Side-chain swaps in a minibinder against a PknH-like domain

The target is a PknH-like extracellular domain-containing protein from Streptomyces, and the sequence used here may represent just one domain of it. The site is a largely hydrophobic stretch of beta strands and their connecting loops, with charged residues scattered around it.

Target sequence: MKARTIAAGLLIAWFGVACAAPQAQRLKDVLPGTWTQERLLKGVEPAVFEVSPKECAVLYEALGGASRSEDGQGFANASGTYLLARDVKDEGLDEVMDRAGRTCSTMRMRYDSAHIVYAVEREVGKGVVLRLTAVDDGGQQIAHMLIGVRSGSGSTRLVRVLNTEHSLTEADSAALRLALNPEIAL

The starting binder has 65 residues, forming three helices and a short strand: MNELFRILARRTFRLAQEEGISLEEAFEIVWDELGLEDIDPKEKARFLRQILIFSPDYVIPEDED

Co-folded model of the target and the binder:
């Protein structure tokens, strides 16, 4: 009787531990080893005087709101590509990004002493992923970016991938898709 | 490949944050501090645009320059 009671108690305790929820995989553990986690320097919001045309301005406004989140995980690879992943509370961000991807093909941003033009393309696939190619006044490509948005439970996953020297690779796109999964913890 | 850009961006963001000045003002100061006056003005403008593209809370590594 006492030995059976002790055995039952041990089984109950073992099942109690086994019922603990699995820990979510962390993005730093899921990304291929070619990505090194980086400590981020917090960005500085520039003074943007104009975003045109109006169907593109909502993209900037939505991203500006999302960028106020305090948390994020940053990574870089040997090709000089940077990845930033964040969870933001903007529940409408994926709809705005999807609409912008269908209606905005050229975004013009005017700063105090600079003007930047982006070609905007919607990528095929799950979630909302936009490809932005920045060009200077002479039409030279000066930056290559993917921005992805995917709704999760209680938050929205926002991922930015950027390279200033070279077009983004399929490996860069794959990393974005891994980071977009809201079930992968940051 | 991009060592100058990383140095420019890191120092420009830090200076703008520390001094409460615009990115464009900080960039000019950093450009002068690094002694880059002989570089083609078109290349200077390209670096500024790339910094502006990175600017709203984007990834810039904190590694030592």
């Amino acid at each position: 009787m006492k030995a059976r009671t002790i055995a039952a108690g041990l089984l109950i305790a073992w099942f109690g531990v086994a019922c603990a929820a699995p820990q979510a995989q962390r993005l730093k553990d899921v990304l291929p080893g070619t990505w090194t986690q980086e400590r981020l320097l917090k960005g500085v919001e520039p003074a943007v005087f104009e975003v045109s045309p109006k169907e593109c301005a909502v993209l900037y406004e939505a991203l500006g709101g999302a960028s106020r989140s305090e948390d994020g995980q940053g990574f870089a690879n040997a090709s000089g590509t940077y990845l930033l992943a964040r969870d933001v509370k903007d529940e409408g961000l994926d709809e705005v990004m999807d609409r912008a991807g269908r209606t905005c093909s050229t975004m013009r941003m005017r700063y105090d002493s600079a003007h930047i033009v982006y070609a905007v393309e919607r990528e095929v696939g799950k979630g909302v992923v936009l490809r932005l190619t920045a060009v200077d006044d002479g039409g030279q490509q000066i930056a290559h970016m993917l921005i992805g948005v995917r709704s999760g439970s209680g938050s929205t996953r926002l991922v930015r991938v950027l390279n200033t020297e070279h077009s983004l690779t399929e490996a860069d796109s794959a990393a974005l898709r891994l980071a977009l999964n809201p079930e992968i913890a940051l | 490949m991009n060592e100058l850009f990383r140095i420019l961006a890191r120092r420009t963001f830090r200076l703008a944050q520390e001094e409460g000045i615009s990115l464009e003002e900080a960039f000019e100061i950093v450009w002068d501090e690094l002694g880059l006056e002989d570089i083609d003005p078109k290349e200077k403008a390209r670096f500024l645009r790339q910094i502006l593209i990175f600017s709203p809370d984007y990834v810039i590594p904190e590694d030592e320059d």

All structures and binding effects described here are computed, and only experiments could confirm them. Each variant is made from the incumbent, the best design so far, and compared with it. Swapped residues always belong to the binder, and the partners they touch belong to the target.

The first variant combines Ala16Leu, Glu24Met, Leu52Pro and Asp57Leu. Ala16 grazes target Val44, Glu24 hydrogen-bonds to Ser113, Leu52 rests against Tyr111, and Asp57 forms a salt bridge with Arg86. The set is computed to be strongly unfavorable, and no reliable pose emerges. A proline inside the third helix and the removal of a charge pair are both plausible causes.

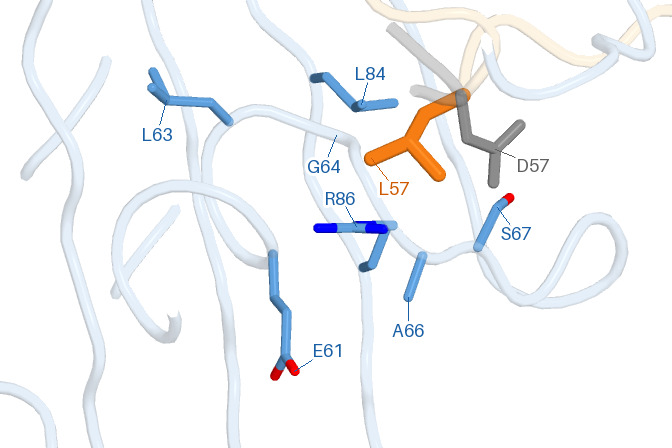
Asp57Leu near target Leu84 and Arg86, with the old side chain gray, the new one orange and target residues blue. Here and below, any dashes link polar atoms that lie close in one sampled model; the text follows the consensus of the predictions, so the two can differ.

Glu62Ile alters a loop residue lying against target Arg39 and Leu41. Predicted stability is essentially unchanged, so the incumbent stays. Isoleucine keeps only the Arg39 contact, suggesting that the acid contributes little here.

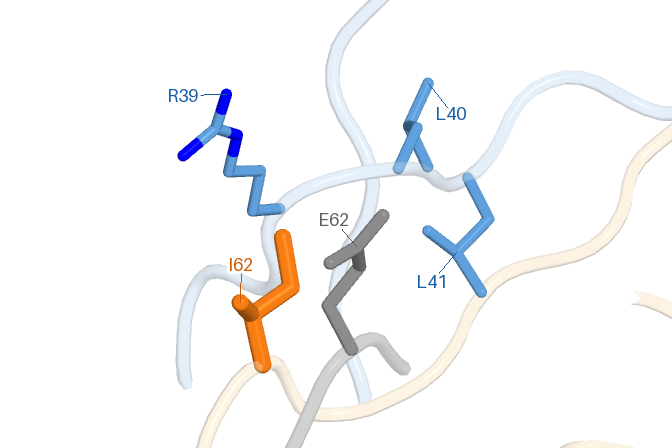
Glu62Ile beside target Arg39, Leu40 and Leu41.

Next come Gln17Lys, Arg49Phe, Leu52Phe and Phe54Met. Gln17 skims the target around Gly43, Arg49 pairs with Asp137, Leu52 touches Tyr111, and Phe54 covers Tyr82 and Leu162. The combination is computed to be neutral and is not kept. Both new phenylalanines reach the target's Phe49 and Tyr111, Met54 adds Thr164, and Lys17 bonds to the Lys42 backbone. These gains may offset the lost salt bridge.

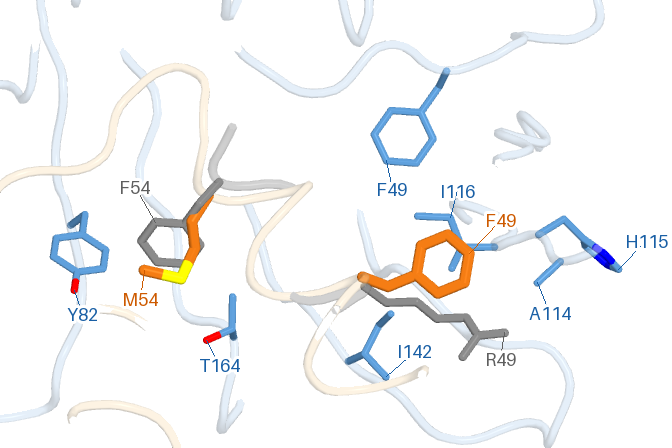
Arg49Phe and Phe54Met among target Phe49, Tyr82, Ile116 and Thr164.

Another variant carries Arg10Gln, Phe13Leu, Arg14Gln and Glu24Asp. Neither arginine has a lasting partner, Phe13 brushes target Leu41 and Val44, and Glu24 bonds to Ser113 beside the like-charged Asp112. These swaps are predicted to destabilize the complex. Gln10 and Leu13 both reach Leu41, but Asp24 loses the bond to the Ser113 backbone while remaining near Asp112. Binder Val59 also slips off Tyr82 and Leu84, which may contribute.

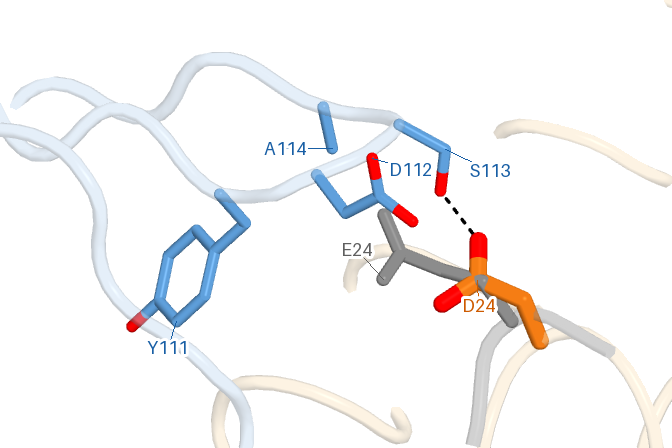
Glu24Asp next to target Asp112 and Ser113.

Consider Arg46Phe, Leu52Tyr, Ser55Leu and Val59Trp. Arg46 touches target Ile142, Leu52 touches Tyr111, Ser55 bonds backbone to backbone with Val44, and Val59 sits among Leu40, Gly74, Tyr82 and Leu84. The computed effect is unfavorable. Phe46 adds Gln140 and Tyr52 bonds to Asp112, but Leu55 loses the backbone bond, and Trp59 leaves Gly74 and Leu84. Tryptophan may be too large for that spot.

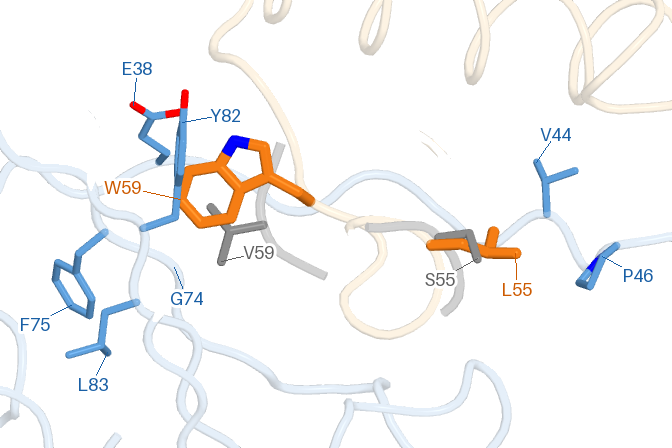
Val59Trp and Ser55Leu with target Glu38, Val44, Pro46 and Tyr82.

Asn2Tyr, Phe13Trp, Arg46Tyr and Pro56Ile are tried together. Asn2 hydrogen-bonds to target Glu165, Phe13 lightly meets Leu41 and Val44, Arg46 lies on Ile142, and Pro56 lies on Pro46. The prediction is a severely destabilized complex with no dependable pose. Added bulk may be responsible, though there are no contacts to check that against.

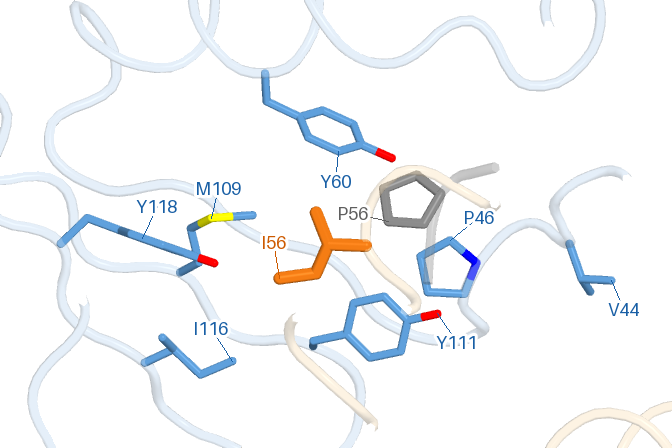
Pro56Ile near target Val44, Pro46 and Tyr111.

The next variant has Gln17Lys, Glu24Asp, Ile53Phe and Pro56Tyr. Gln17 is marginal to the interface, Glu24 bonds to target Ser113, Ile53 nestles against Ile116, Ile142 and Ala143, and Pro56 meets Pro46. This is computed to be unfavorable, and the binder's placement is uncertain. Rings at 53 and 56 could crowd the interface, but neither is tested alone.

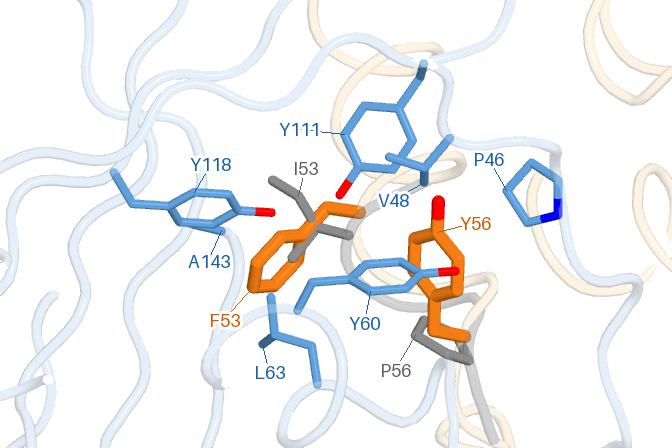
Pro56Tyr and Ile53Phe amid target Pro46, Tyr111, Tyr118 and Ala143.

Ile60Leu changes a strand residue that leans on target Leu41. Computed stability hardly moves, and the incumbent remains. Leu60 touches Tyr82 instead, while binder Val59 loses Leu40, apparently an even exchange of hydrophobic contacts.

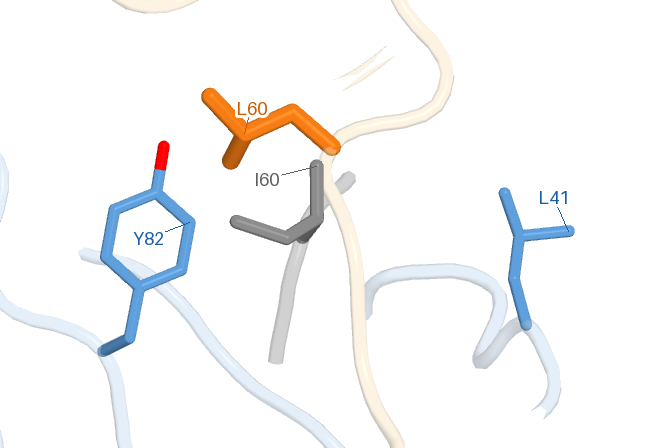
Ile60Leu with target Leu41 and Tyr82.

Leu23Pro affects a residue early in the second helix, against target Val44 and Pro46. The swap is predicted to stabilize the complex, and this variant becomes the incumbent. Proline keeps both partners, while binder Leu52 gains Pro46 and Ile53 gains Leu162, although some contacts elsewhere lapse. Proline often suits the first turn of a helix, and its compact ring may let the neighbors settle closer.

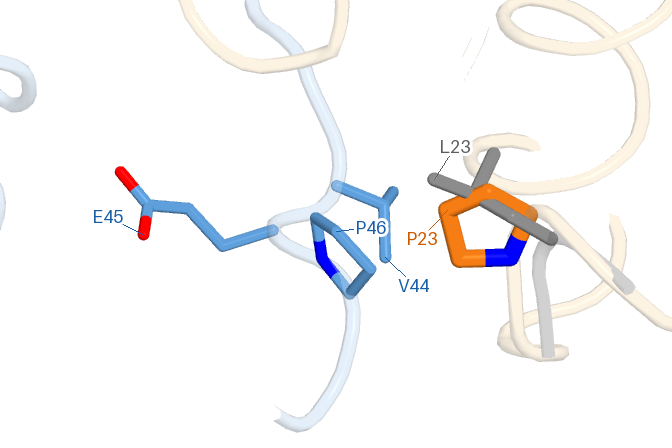
Leu23Pro facing target Val44, Glu45 and Pro46.

On this background come Ala16Asp, Ile21Leu, Arg49Ser and Gln50Met. Ala16 contacts target Val44 and Ile21 grazes it, Arg49 pairs with Asp137, and Gln50 bonds to the backbone of Ile142 and Thr164. Together they are computed to be highly unfavorable. Ser49 retains only Ile116, Met50 cannot make glutamine's hydrogen bonds, and Asp16 puts a charge against hydrophobic Val44. Any of these could be costly.

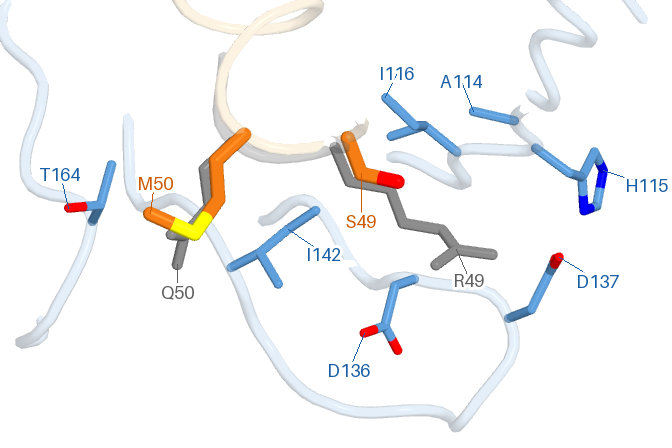
Arg49Ser and Gln50Met near target Ile116, Asp137, Ile142 and Thr164.

Leu52Tyr is now tested alone, at a position touching target Pro46 and Tyr111. It is predicted to destabilize the complex. Tyrosine keeps both partners, adds Ala114 and bonds to the Ser113 backbone, so its own contacts do not explain the result. The cost may lie elsewhere: binder Arg14 approaches the like-charged Arg39, and Gln17 and Glu24 lose hydrogen bonds.

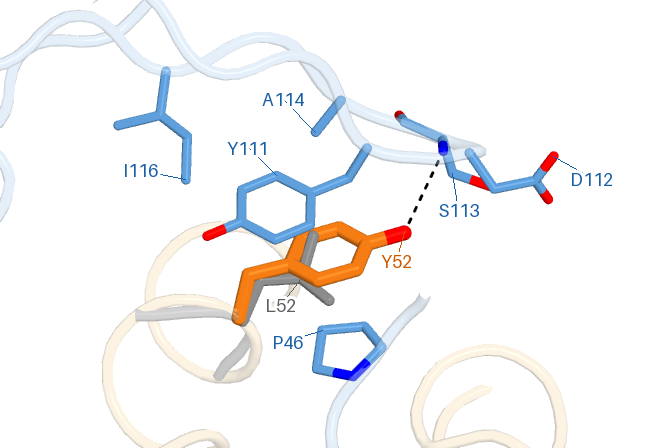
Leu52Tyr among target Pro46, Tyr111, Ser113 and Ala114.

Ile53Val, Pro56Gly, Val59Leu and Ile60Val form the next set. Ile53 fills a patch that includes target Ile116, Ala143, Met145 and Leu162. Pro56 touches Glu45, Val59 touches Leu40 and Tyr82, and Ile60 touches Leu41. The variant is computed to be favorable and takes over as incumbent. Val53 touches less, but its backbone bonds to Arg160, and Leu59 extends to Glu38 and Leu84. Gly56 and Val60 make backbone hydrogen bonds with Gly43 and Arg39. Glycine offers flexibility and an amide hydrogen that proline lacks, so it may help the binder's strand align with the target's, though the credit belongs to the whole set.

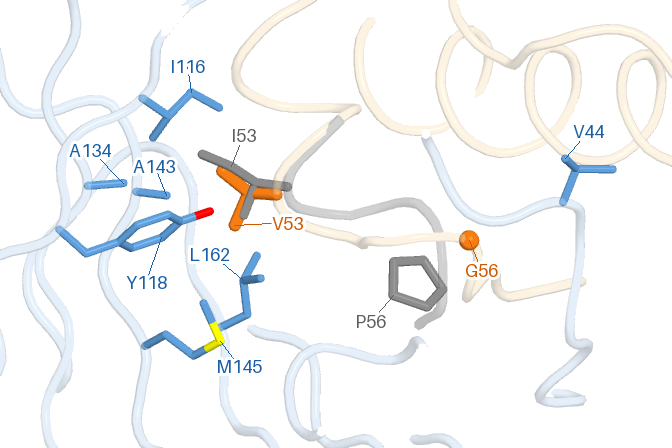
Ile53Val and Pro56Gly with target Val44, Ala143, Met145 and Leu162.

Then come Arg49Phe, Leu52Phe, Ser55Gly and Asp57Glu. Arg49 pairs with target Asp137, Leu52 touches Pro46 and Tyr111, Ser55 bonds to the Leu63 backbone, and Asp57 bridges Arg86 and Arg160. Destabilization is predicted. Both phenylalanines meet the target's Phe49, but Phe52 abandons leucine's partners and Gly55 makes only glancing contact. Glu57 keeps its salt bridges yet loses Leu40. Binder Gly56 also loses its bond to Gly43, so the loop may sit less well.

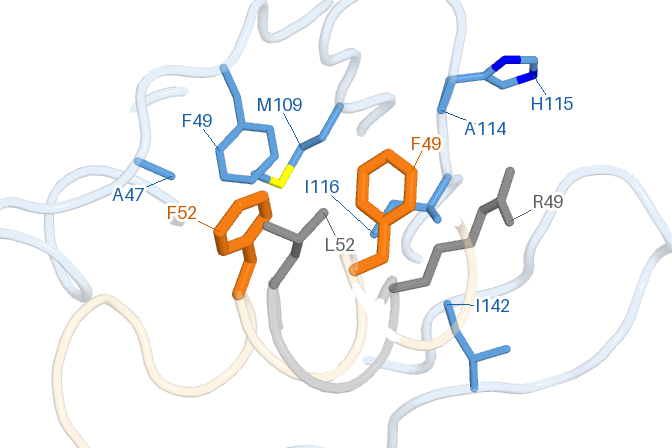
Arg49Phe and Leu52Phe near target Ala47, Phe49, Ala114 and Ile116.

Glu24Tyr, Leu52Gly, Gly56Ala and Glu62Lys are combined next. The two glutamates make only faint contact, Leu52 rests on target Pro46 and Tyr111, and Gly56 bonds to Gly43. The result is computed to be very unfavorable, without a trustworthy pose. Glycine at 52 removes a hydrophobic contact and may weaken the helix, while alanine at 56 could restrict the loop.

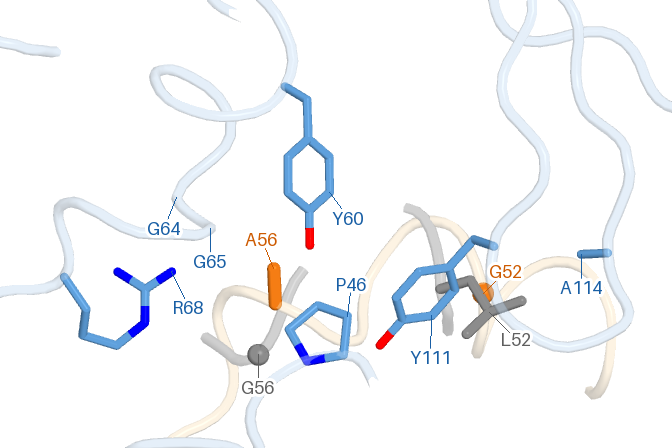
Gly56Ala and Leu52Gly in the vicinity of target Pro46, Gly64 and Tyr111.

A further variant brings Met1Thr, Ala16Val, Phe54Ile and Ser55Phe. Met1 touches target Gly80, Ala16 touches Val44, Phe54 covers Tyr82 and Leu162, and Ser55 bonds to Leu63. They are predicted to destabilize the complex greatly, and no clear binding arrangement is found. Beta-branched residues tend to suit helices poorly, and a ring at 55 may not fit, but the cause is unresolved.

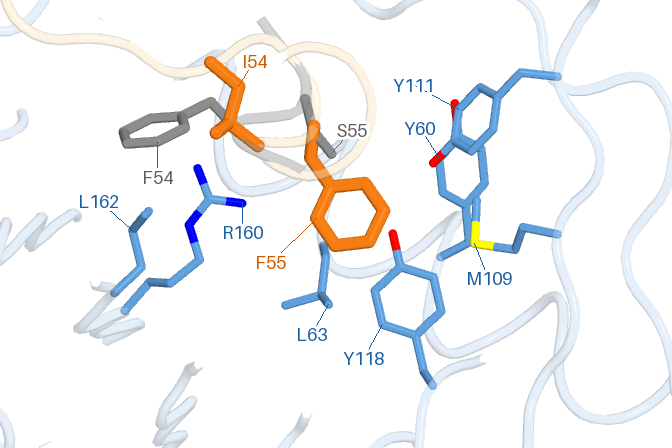
Phe54Ile and Ser55Phe near target Leu63, Arg160 and Leu162.

Now take Arg49Thr, Leu52Tyr, Phe54Met and Ser55Gly. As before, Arg49 pairs with target Asp137, Leu52 touches Pro46 and Tyr111, Phe54 covers Tyr82 and Leu162, and Ser55 bonds to Leu63. This set is predicted to stabilize the complex and becomes the incumbent. Thr49 gives up the salt bridge but keeps Ala114, Ile116 and Ile142. Tyr52 bonds to the Ser113 backbone, Met54 preserves phenylalanine's contacts, and Gly55 bonds through its backbone to Lys42. Since Leu52Tyr alone and an earlier set containing Ser55Gly were computed to be unfavorable, context evidently matters. Smaller neighbors may give tyrosine room.

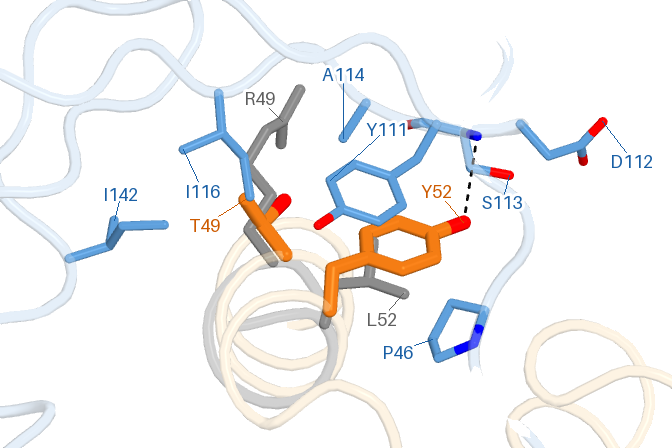
Arg49Thr and Leu52Tyr against target Tyr111, Ser113, Ala114, Ile116 and Ile142.

Ile21His, Arg46Gln, Tyr58Phe and Glu62Trp follow. Ile21 skims target Val44, Arg46 pairs with Glu165, Tyr58 lies along Leu41 with a backbone bond, and Glu62 bonds to Gln37. The computed effect is sharply unfavorable. Gln46 loses the salt bridge, His21 and Phe58 have no persistent partners, and Trp62 makes scant contact. Losing a backbone bond at 58 suggests that the strand itself has shifted.

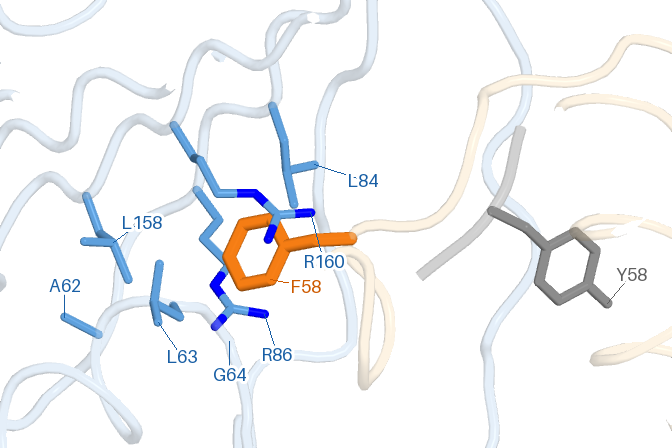
Tyr58Phe, with the old binder laid onto the new pose, near target Leu63, Arg86 and Arg160.

Another set comprises Phe5Ile, Gln50Leu, Met54Asp and Glu64Asp. Phe5 rests on target Thr164, Gln50 bonds to Ile142 and Thr164, Met54 covers Tyr82 and Leu162, and Glu64 grazes Arg39. A large destabilization is predicted. Ile5 scarcely reaches Thr164, Leu50 loses the hydrogen bonds, and Asp64 has no stable partner. Asp54 keeps its backbone bond to Arg160 but loses the hydrophobic packing, and a charge probably suits that patch poorly.

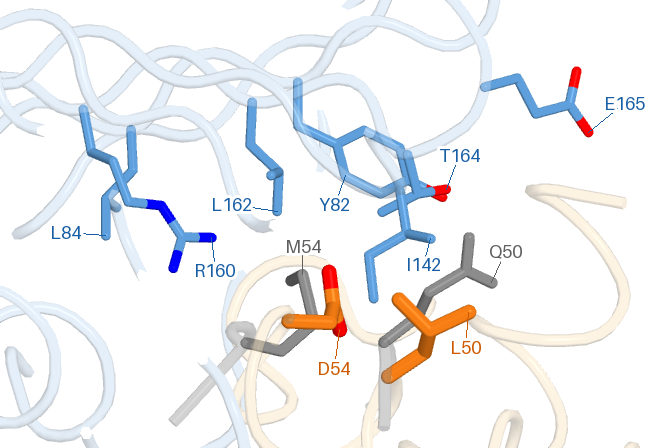
Met54Asp and Gln50Leu with target Tyr82, Ile142, Leu162 and Thr164.

The best design overall carries Leu23Pro, Arg49Thr, Leu52Tyr, Ile53Val, Phe54Met, Ser55Gly, Pro56Gly, Val59Leu and Ile60Val. It is computed to be far more favorable than the start, and its interface is modelled with confidence.

Final sequence: MNELFRILARRTFRLAQEEGISPEEAFEIVWDELGLEDIDPKEKARFLTQIYVMGGDYLVPEDED

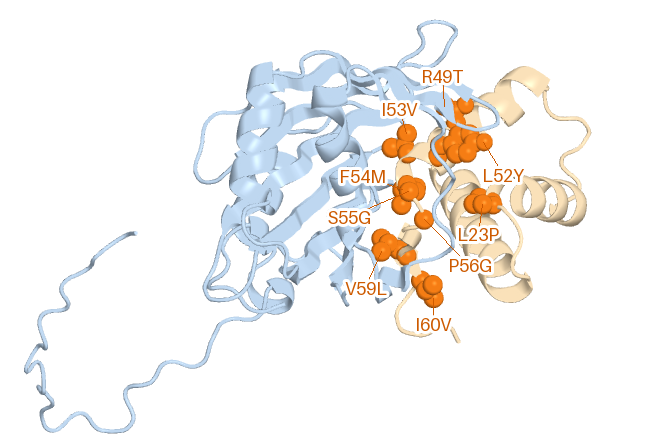
The whole final complex, with the target pale blue, the binder pale orange and side chains that differ from the start as orange spheres.

The predictions favor an interface carried by the binder's third helix and the strand after it, supported by Pro23 against target Val44 and Pro46. In the helix, they favor threonine at 49 against Ile116 and Ile142, glutamine at 50 for hydrogen bonds to the target backbone, a small hydrophobic residue at 53 over Ala143 and Met145, and methionine or phenylalanine at 54 over Tyr82 and Leu162. Tyrosine at 52 is favored only with its accompanying swaps. Glycines at 55 and 56 lead into a strand where binder Tyr58 and Val60 pair with the backbone of target Leu41 and Arg39, and Leu59 supplies a medium-sized aliphatic side chain against Leu40, Tyr82 and Leu84. The best design also keeps an acid at 57 for target Arg86 and Arg160, and arginines at 6 and 46 for Glu38 and Glu165.

The predictions argue against bulky residues at 55, 56 and 59, charges at 16 and 54, proline or glycine at 52, and hydrophobic replacements for Gln50. Each of these warnings comes from swaps made in groups, so it is an inference about the individual position.